Side-chain substitutions in a nanobody against acyl-CoA dehydrogenase family member 11

The surface that the binder covers spans a helix, several strands and the neighbouring loops of acyl-CoA dehydrogenase family member 11 from Anthozoa, whose sequence here may represent a single domain. The binder is a nanobody of 123 residues. All structures and changes in binding come from computational assessment of predicted interfaces, and none is measured.

Target sequence: MDTSEVRAEHKFDRIALDKYLARHLRGYPSNSNENLVVRQYRHGQSNPTFYMRKGSQEFVMRKKPPGKLLRHAHQVEREFDFTEALHKVGFPVATPLHLCQDVSVVGTEFYIMEHVQV

Starting nanobody: QVQLVETGGGLVQAGGSLRLSCAASGSTSSIVLMGWFRQAPGKEREFVATIPRKTDKTYYADSVKGRFTISRDNGKNMVYLQMHSLKPEDTAIYYCAAMVEIDPGFGIYSMYWGQGTQVTVSS

Predicted complex (target, then binder):
Amino acid sequence: MDTSEVRAEHKFDRIALDKYLARHLRGYPSNSNENLVVRQYRHGQSNPTFYMRKGSQEFVMRKKPPGKLLRHAHQVEREFDFTEALHKVGFPVATPLHLCQDVSVVGTEFYIMEHVQV
Amino acid sequence: QVQLVETGGGLVQAGGSLRLSCAASGSTSSIVLMGWFRQAPGKEREFVATIPRKTDKTYYADSVKGRFTISRDNGKNMVYLQMHSLKPEDTAIYYCAAMVEIDPGFGIYSMYWGQGTQVTVSS
Repeated sequence: MDTSEVRAEHKFDRIALDKYLARHLRGYPSNSNENLVVRQYRHGQSNPTFYMRKGSQEFVMRKKPPGKLLRHAHQVEREFDFTEALHKVGFPVATPLHLCQDVSVVGTEFYIMEHVQV
Repeated sequence: QVQLVETGGGLVQAGGSLRLSCAASGSTSSIVLMGWFRQAPGKEREFVATIPRKTDKTYYADSVKGRFTISRDNGKNMVYLQMHSLKPEDTAIYYCAAMVEIDPGFGIYSMYWGQGTQVTVSS
């Protein structure tokens, strides 16, 4: 409900991302007959956040914003590591699945976590 | 938006005590936990302690267990870190953090950080 199409300033190469996830994300569908669906969450975040679906598998991606040094902008690596630490101590956070620091995939660093339904 | 302001940092001798405070303001109803992280010079930011909004269960890094106590003030969106038996290796910038639930149906969280307060423990 709170998603839109990807904003113009946050667009990225979906084909490159799809190929990357097929190689690096456990359980990601390799079937070329299904497209990677990407929608962007509307809420005001310092790090852009995307709902993703391929076949029946759902994920969330958070990425570093493009180009610009922002006040208090935090590296997504640190967010991923803190989320892992909280997960290990039993705090109920969405399971972090993968961190990518290769900027050639979507332009900036990102991480993937489980999509959690309530 | 959530804003976090830390206070209570300073210089203290080894074996001493300090109490850090963090005030949260803005859109605080979506906060699901508050906590403390720290960063020593040349090191990565590390977890110290956290307390969820809904429970009194506290969580600590092993390096501070038994010496630090996290608590919160009911209804004021305050979190505190009481530090005892301080050691030089506790010297760091201490950051308050808040985890905010952004979309309850999807389990998505954002983290907000204060600007930090310096704690210096001299030997």

Residues are numbered sequentially along each chain, without an antibody numbering scheme. Each candidate is made from the template, meaning the best design so far, and is compared with it.

The first candidate has phenylalanine in place of Met111, in the binder's third complementarity-determining region (CDR3), and is predicted to outperform the starting design. The starting nanobody cannot be placed reliably on the target, whereas Phe111 now rests against target Glu79 and Phe82. An aromatic ring plausibly anchors the binder on this helix, and it is carried forward.

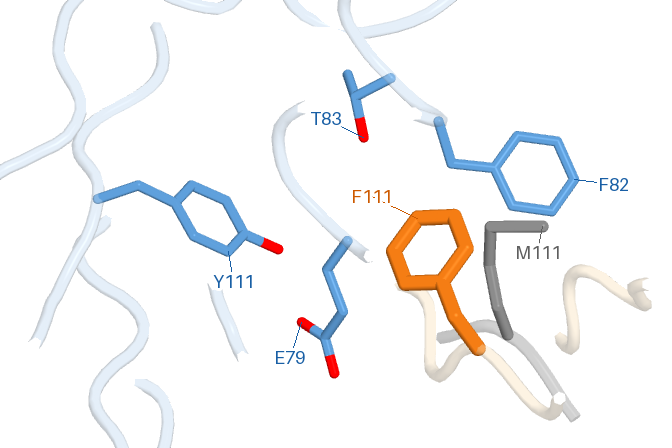
Phenylalanine (orange) in place of binder Met111 (gray), with target Glu79, Phe82, Thr83 and Tyr111 in blue. Here and below, any dashes link polar atoms that lie close in one sampled model; the text follows the consensus of the predictions, so the two can differ.

Should threonine take the place of Asp103 in CDR3, recognition is expected to continue essentially unaltered. Aspartate lies against target His43, while threonine only grazes target Asp2 and Tyr41, suggesting that the histidine contact contributes little here. The template keeps Asp103.

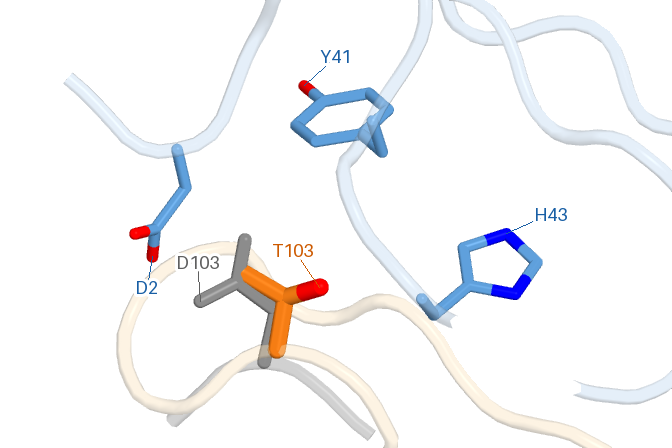
Threonine in place of binder Asp103, with target Asp2, Tyr41 and His43.

When isoleucine is modelled in place of Gly105 in CDR3, the complex is about as stable as before. The main-chain hydrogen bond with target Val118 persists, isoleucine adds packing against that valine, and binder Phe106 reaches target Tyr41. These additions bring no evident benefit, so glycine stays.

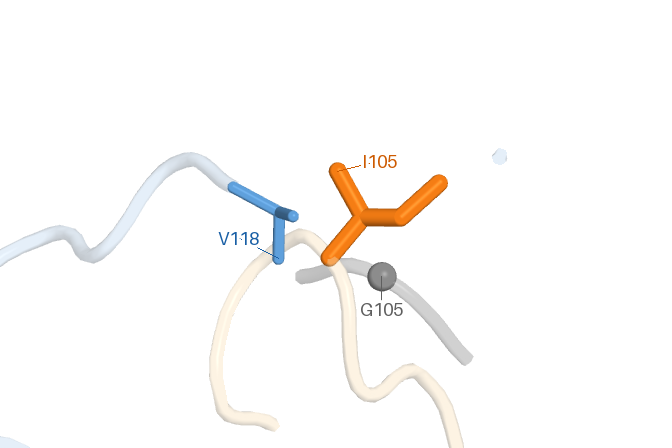
Isoleucine in place of binder Gly105, with target Val118.

Aspartate in place of Tyr59 in CDR2, together with leucine in place of Phe111, gives a large predicted loss in affinity. In the template, Tyr59 covers target Val89 and Phe91, and Phe111 meets the helix; this candidate has no dependable binding geometry. Removing aromatic rings from largely hydrophobic sites is a likely cause, although the two effects cannot be separated.

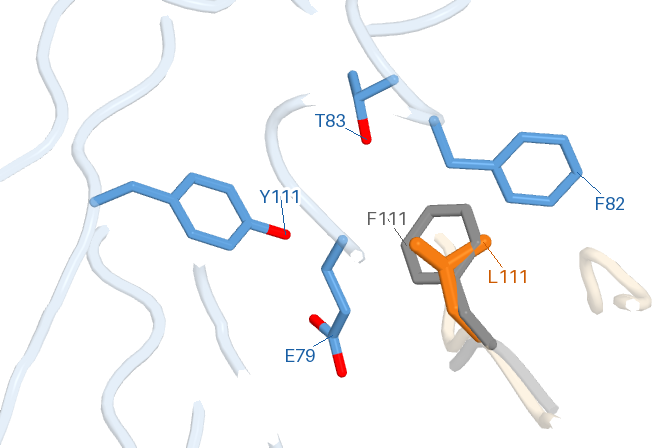
Leucine in place of binder Phe111, with target Glu79, Phe82, Thr83 and Tyr111.

With tyrosine in place of Phe106 in CDR3, the binder is predicted to match the template. Either ring lies against target Met1. The new hydroxyl hydrogen-bonds to that residue's backbone, but binder Thr50 loses contact with target Leu86. The substitution is not retained.

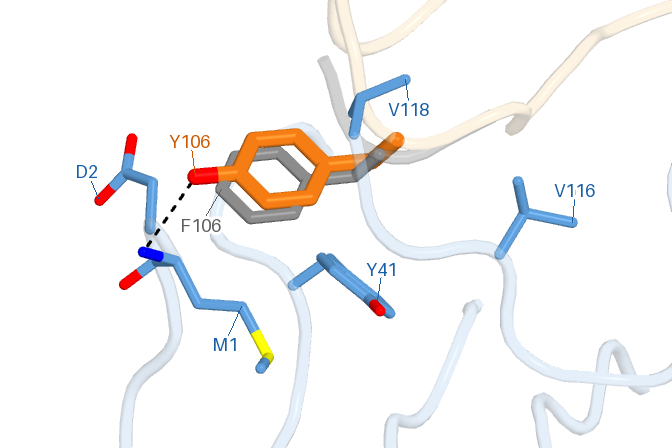
Tyrosine in place of binder Phe106, with target Met1, Asp2 and Tyr41.

If arginine stands in place of Tyr59 and leucine in place of Phe106, recognition is expected to deteriorate. The original rings touch target Val89 and Phe91, and target Met1, respectively; without them the binder's placement becomes uncertain. A charge at position 59 may suit its nonpolar surroundings poorly, but neither substitution is tested alone.

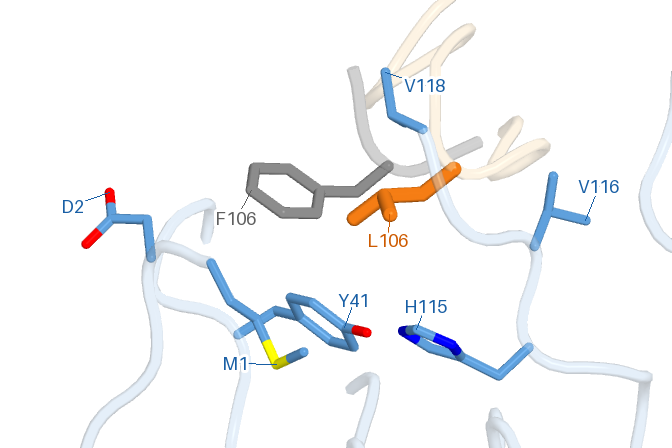
Leucine in place of binder Phe106, with target Met1, Asp2 and Tyr41.

Modelling aspartate in place of Ser110 in CDR3 stabilizes the complex. Serine makes only glancing contact with target Ser46 and Arg62, whereas aspartate hydrogen-bonds to the former and forms a salt bridge with the latter. These interactions apparently outweigh repulsion from nearby target Glu79. Asp110 joins Phe111 in the template.

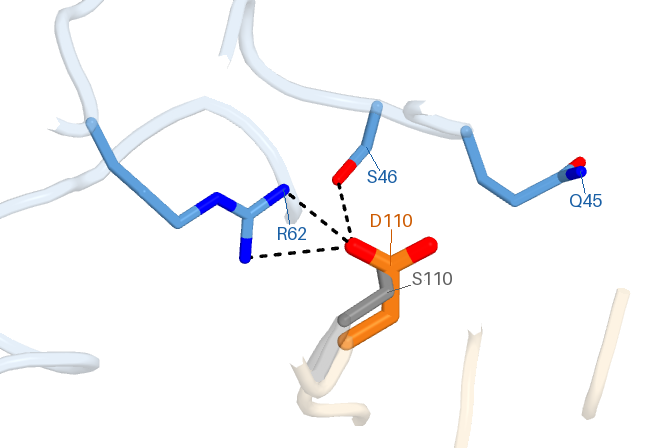
Aspartate in place of binder Ser110, with target Gln45, Ser46 and Arg62.

For methionine in place of Tyr59, the prediction is a loss in affinity. Methionine keeps contact with target Val89 but not Phe91. Binder Phe47 and Thr50 also part from target Val89 and Leu86, respectively, although binder Tyr109 gains target Val93. Hydrophobicity alone seems insufficient here, and the breadth of the ring probably matters.

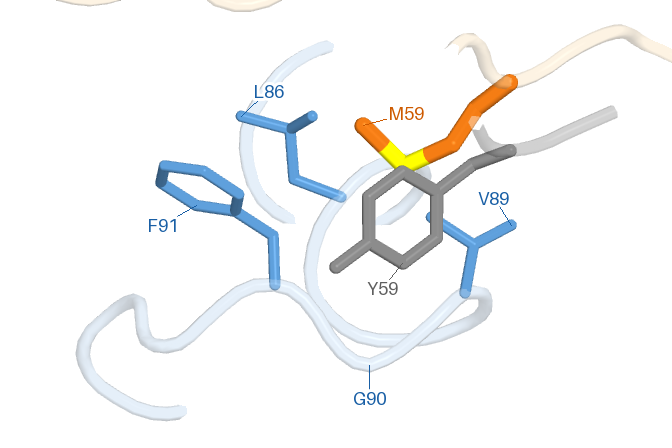
Methionine in place of binder Tyr59, with target Leu86, Val89 and Phe91.

With tyrosine again in place of Phe106, now alongside Asp110, the binder is computed to perform much like the template. Phenylalanine touches target Met1 and Gln117, while tyrosine keeps only Met1, and binder Met99 loses target Val93. These contacts appear to matter little, and the template is unchanged.

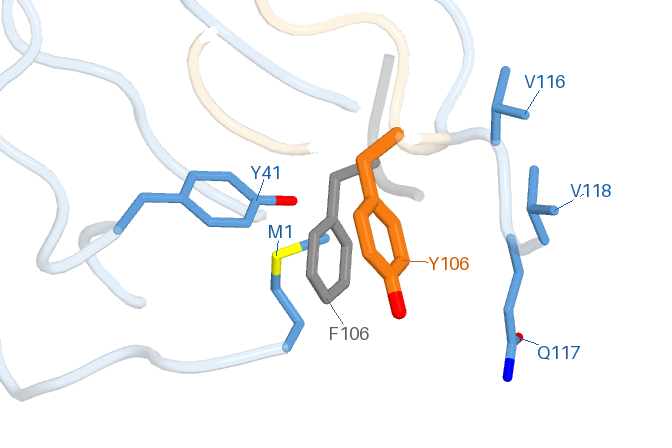
Tyrosine in place of binder Phe106, with target Met1, Tyr41 and Gln117.

Should tyrosine be put in place of Ile108 in CDR3, predicted recognition weakens. Isoleucine sits against Tyr41 and Thr49 on the target's strands. Tyrosine instead reaches target Val60 and Met113 and hydrogen-bonds to the backbone of target Val116, while binder Phe47 loses target Val89. The new contacts apparently do not compensate for the vacated site.

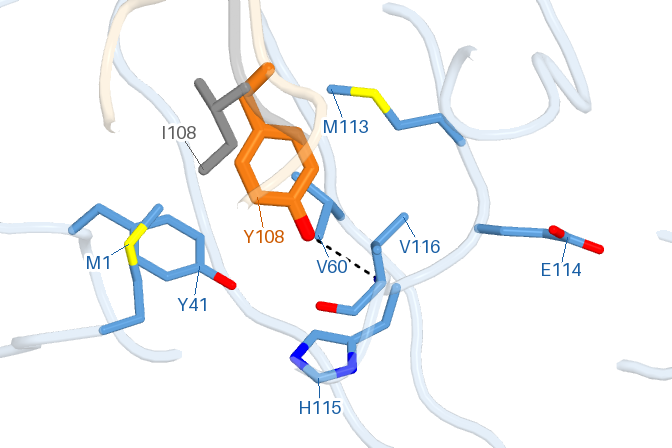
Tyrosine in place of binder Ile108, with target Tyr41, Val60, Met113 and Val116.

When tyrosine is modelled in place of Met99 in CDR3, the complex is strongly destabilized. Methionine nestles among target Leu86, Phe91 and Val93; tyrosine exchanges the Phe91 contact for Phe82. Binder Phe47 and Thr50 also lose their hold on target Val89 and Leu86. A rigid ring may disturb packing that a flexible chain accommodates.

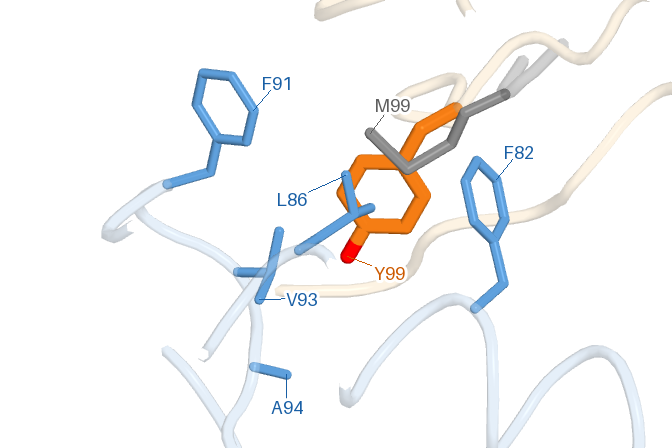
Tyrosine in place of binder Met99, with target Phe82, Leu86, Phe91 and Val93.

Methionine in place of Phe106 makes no real difference to computed affinity. The side chain trades target Met1 and Gln117 for Tyr41, suggesting that this position has alternative partners of similar value. Phenylalanine remains in the template.

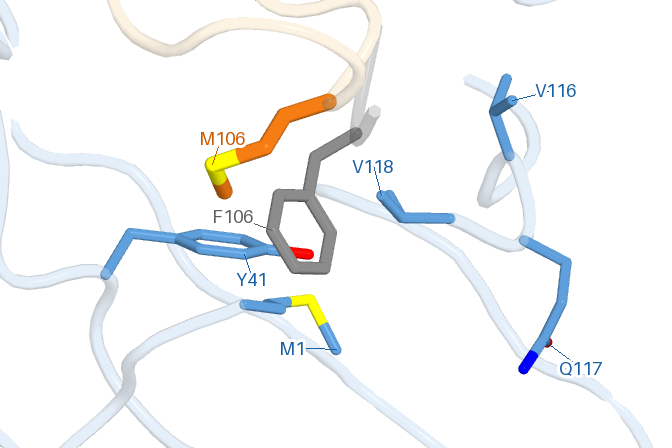
Methionine in place of binder Phe106, with target Met1, Tyr41 and Gln117.

With serine in place of Tyr59 and glutamine in place of Tyr109 in CDR3, the binder is predicted to fall far below the template. Serine loses target Phe91 and scarcely reaches Val89, while position 109 keeps its backbone hydrogen bond to target Arg62. Lost packing at 59 would agree with the methionine result there, although the change at 109 may also contribute.

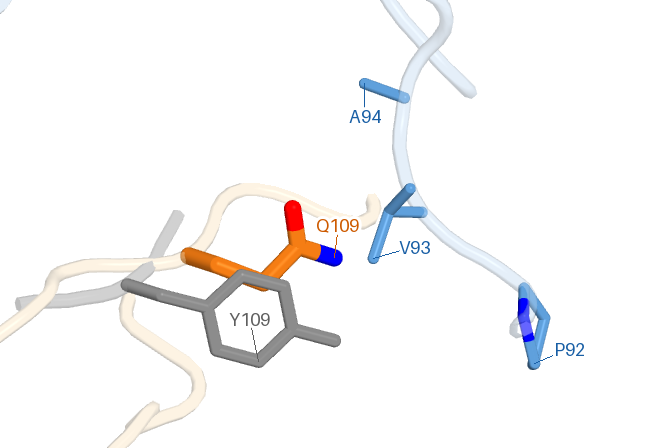
Glutamine in place of binder Tyr109, with target Pro92, Val93 and Ala94.

If tryptophan is introduced in place of Phe111, recognition is expected to decline. The larger ring retains target Glu79 and Phe82 and adds Leu86, but the surrounding packing shifts. Binder Leu33 loses target Phe82, binder Phe47 moves from target Val89 to Phe82, and binder Phe37 gains target Arg78. The extra bulk seems to compromise the fit along the helix.

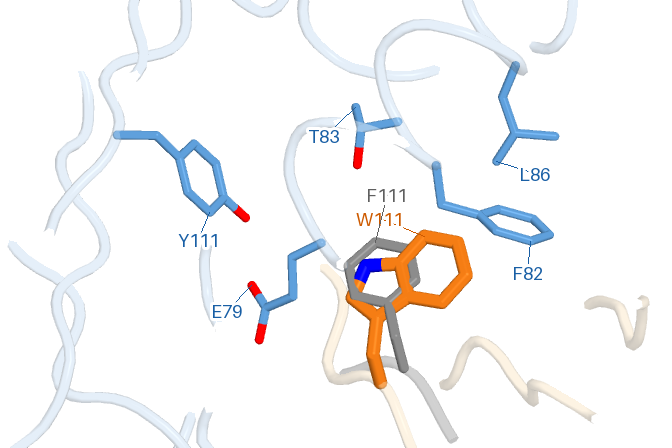
Tryptophan in place of binder Phe111, with target Glu79, Phe82 and Leu86.

Modelled together, tyrosine in place of Ala98 and serine in place of Ile108, both in CDR3, greatly destabilize the complex. Alanine brushes target Phe82, yet tyrosine finds no lasting partner. Serine only skims target Tyr41, Thr49 and Val60, giving up the closer packing of isoleucine. Either substitution, or both, could be responsible.

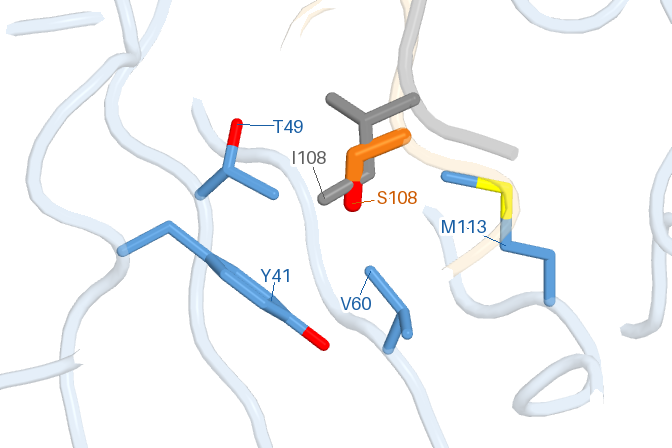
Serine in place of binder Ile108, with target Tyr41, Thr49 and Val60.

Arginine in place of Gly105 brings a predicted gain in affinity. It preserves the main-chain hydrogen bond with target Val118 and adds a salt bridge to target Asp2. Nearby, binder Ile102 and Asp103 settle against target His43, and binder Phe106 shifts from target Met1 to Asp2, while packing on target Gln45 and Val93 is reduced. Since isoleucine was neutral here in an earlier template, charge pairing is the likelier explanation than size. Arg105 enters the template.

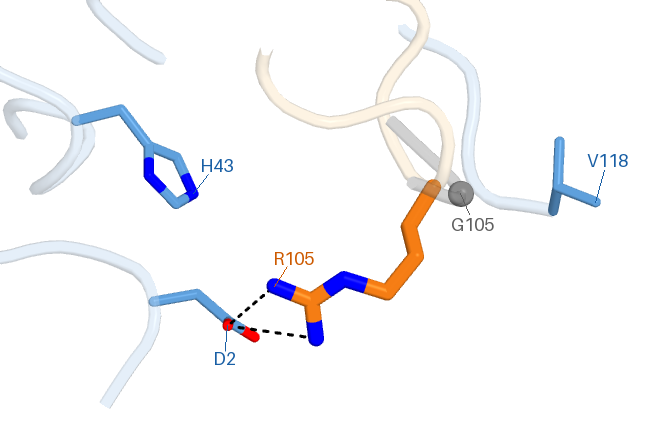
Arginine in place of binder Gly105, with target Asp2, His43 and Val118.

With proline in place of Gly107 in CDR3, the binder is predicted to underperform the template. Glycine lightly touches target Met113 and Val116. Proline presses more closely on Val116, but binder Arg105 loses its main-chain bond to target Val118, and binder Phe106 and Asp110 lose packing against target Gln117 and Ser46. Proline's constrained backbone probably distorts the loop.

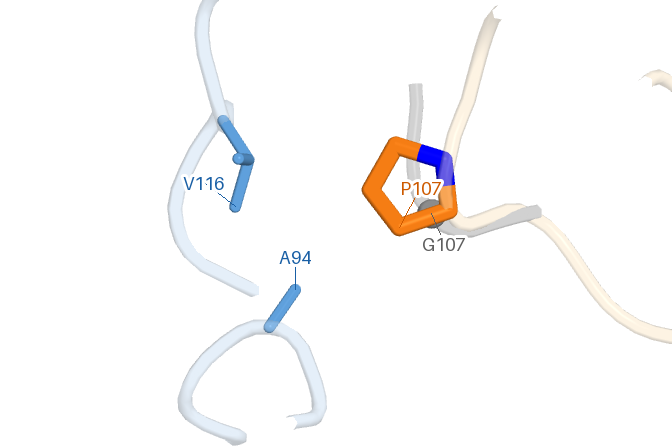
Proline in place of binder Gly107, with target Ala94 and Val116.

Should CDR3 carry alanine in place of Glu101 and tyrosine in place of Gly107, recognition is expected to improve. Neither residue at 101 makes sustained contact with the target. Where glycine offered little, Tyr107 spreads across target Pro92, Val93, Ala94, Val116 and Val118, although binder Asp110 packs less against target Ser46. Covering this nonpolar patch is a plausible benefit, but removing the glutamate may also help, and neither effect is isolated. Both substitutions are kept.

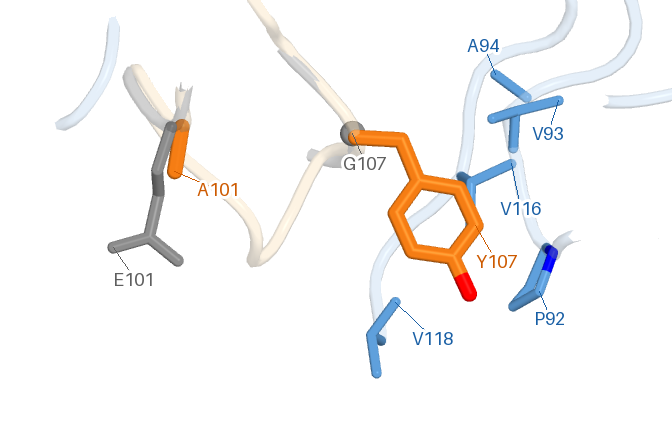
Tyrosine in place of binder Gly107 and alanine in place of Glu101, with target Pro92, Val93, Ala94, Val116 and Val118.

This last candidate is the best overall, combining Ala101, Arg105, Tyr107, Asp110 and Phe111. It is predicted to bind far better than the starting nanobody, and its interface is modelled with confidence.

Final nanobody: QVQLVETGGGLVQAGGSLRLSCAASGSTSSIVLMGWFRQAPGKEREFVATIPRKTDKTYYADSVKGRFTISRDNGKNMVYLQMHSLKPEDTAIYYCAAMVAIDPRFYIYDFYWGQGTQVTVSS

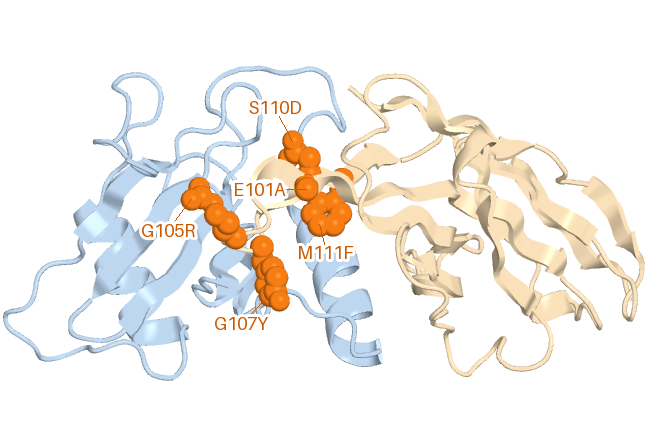
The whole final complex, with the target pale blue, the binder pale orange and side chains that differ from the start as orange spheres.

The predictions favor a binder that covers the target's hydrophobic helix and adjoining loop, around Phe82, Leu86, Val89 and Phe91, with side chains of closely matched size. On the binder this means phenylalanine at 111, flexible methionine at 99 and tyrosine at 59, supported by Leu33 in CDR1 and by framework residues Phe37, Phe47 and Trp113. Branched, nonpolar Ile108 suits the target's strands, and Tyr107, assessed only together with Ala101, suits the nonpolar patch on its loops. Charge is favored where it meets a complementary partner, as binder Asp110 does with target Arg62 and binder Arg105 with target Asp2.

Binder position 103 tolerates threonine, and 106 tolerates tyrosine or methionine, without predicted gain. The predictions disfavor bulkier rings at 99, 108 and 111, proline at 107, and loss of the ring at 59. Above all, they favor new contacts that leave the existing packing on the helix and the main-chain hydrogen bonds of CDR3 intact.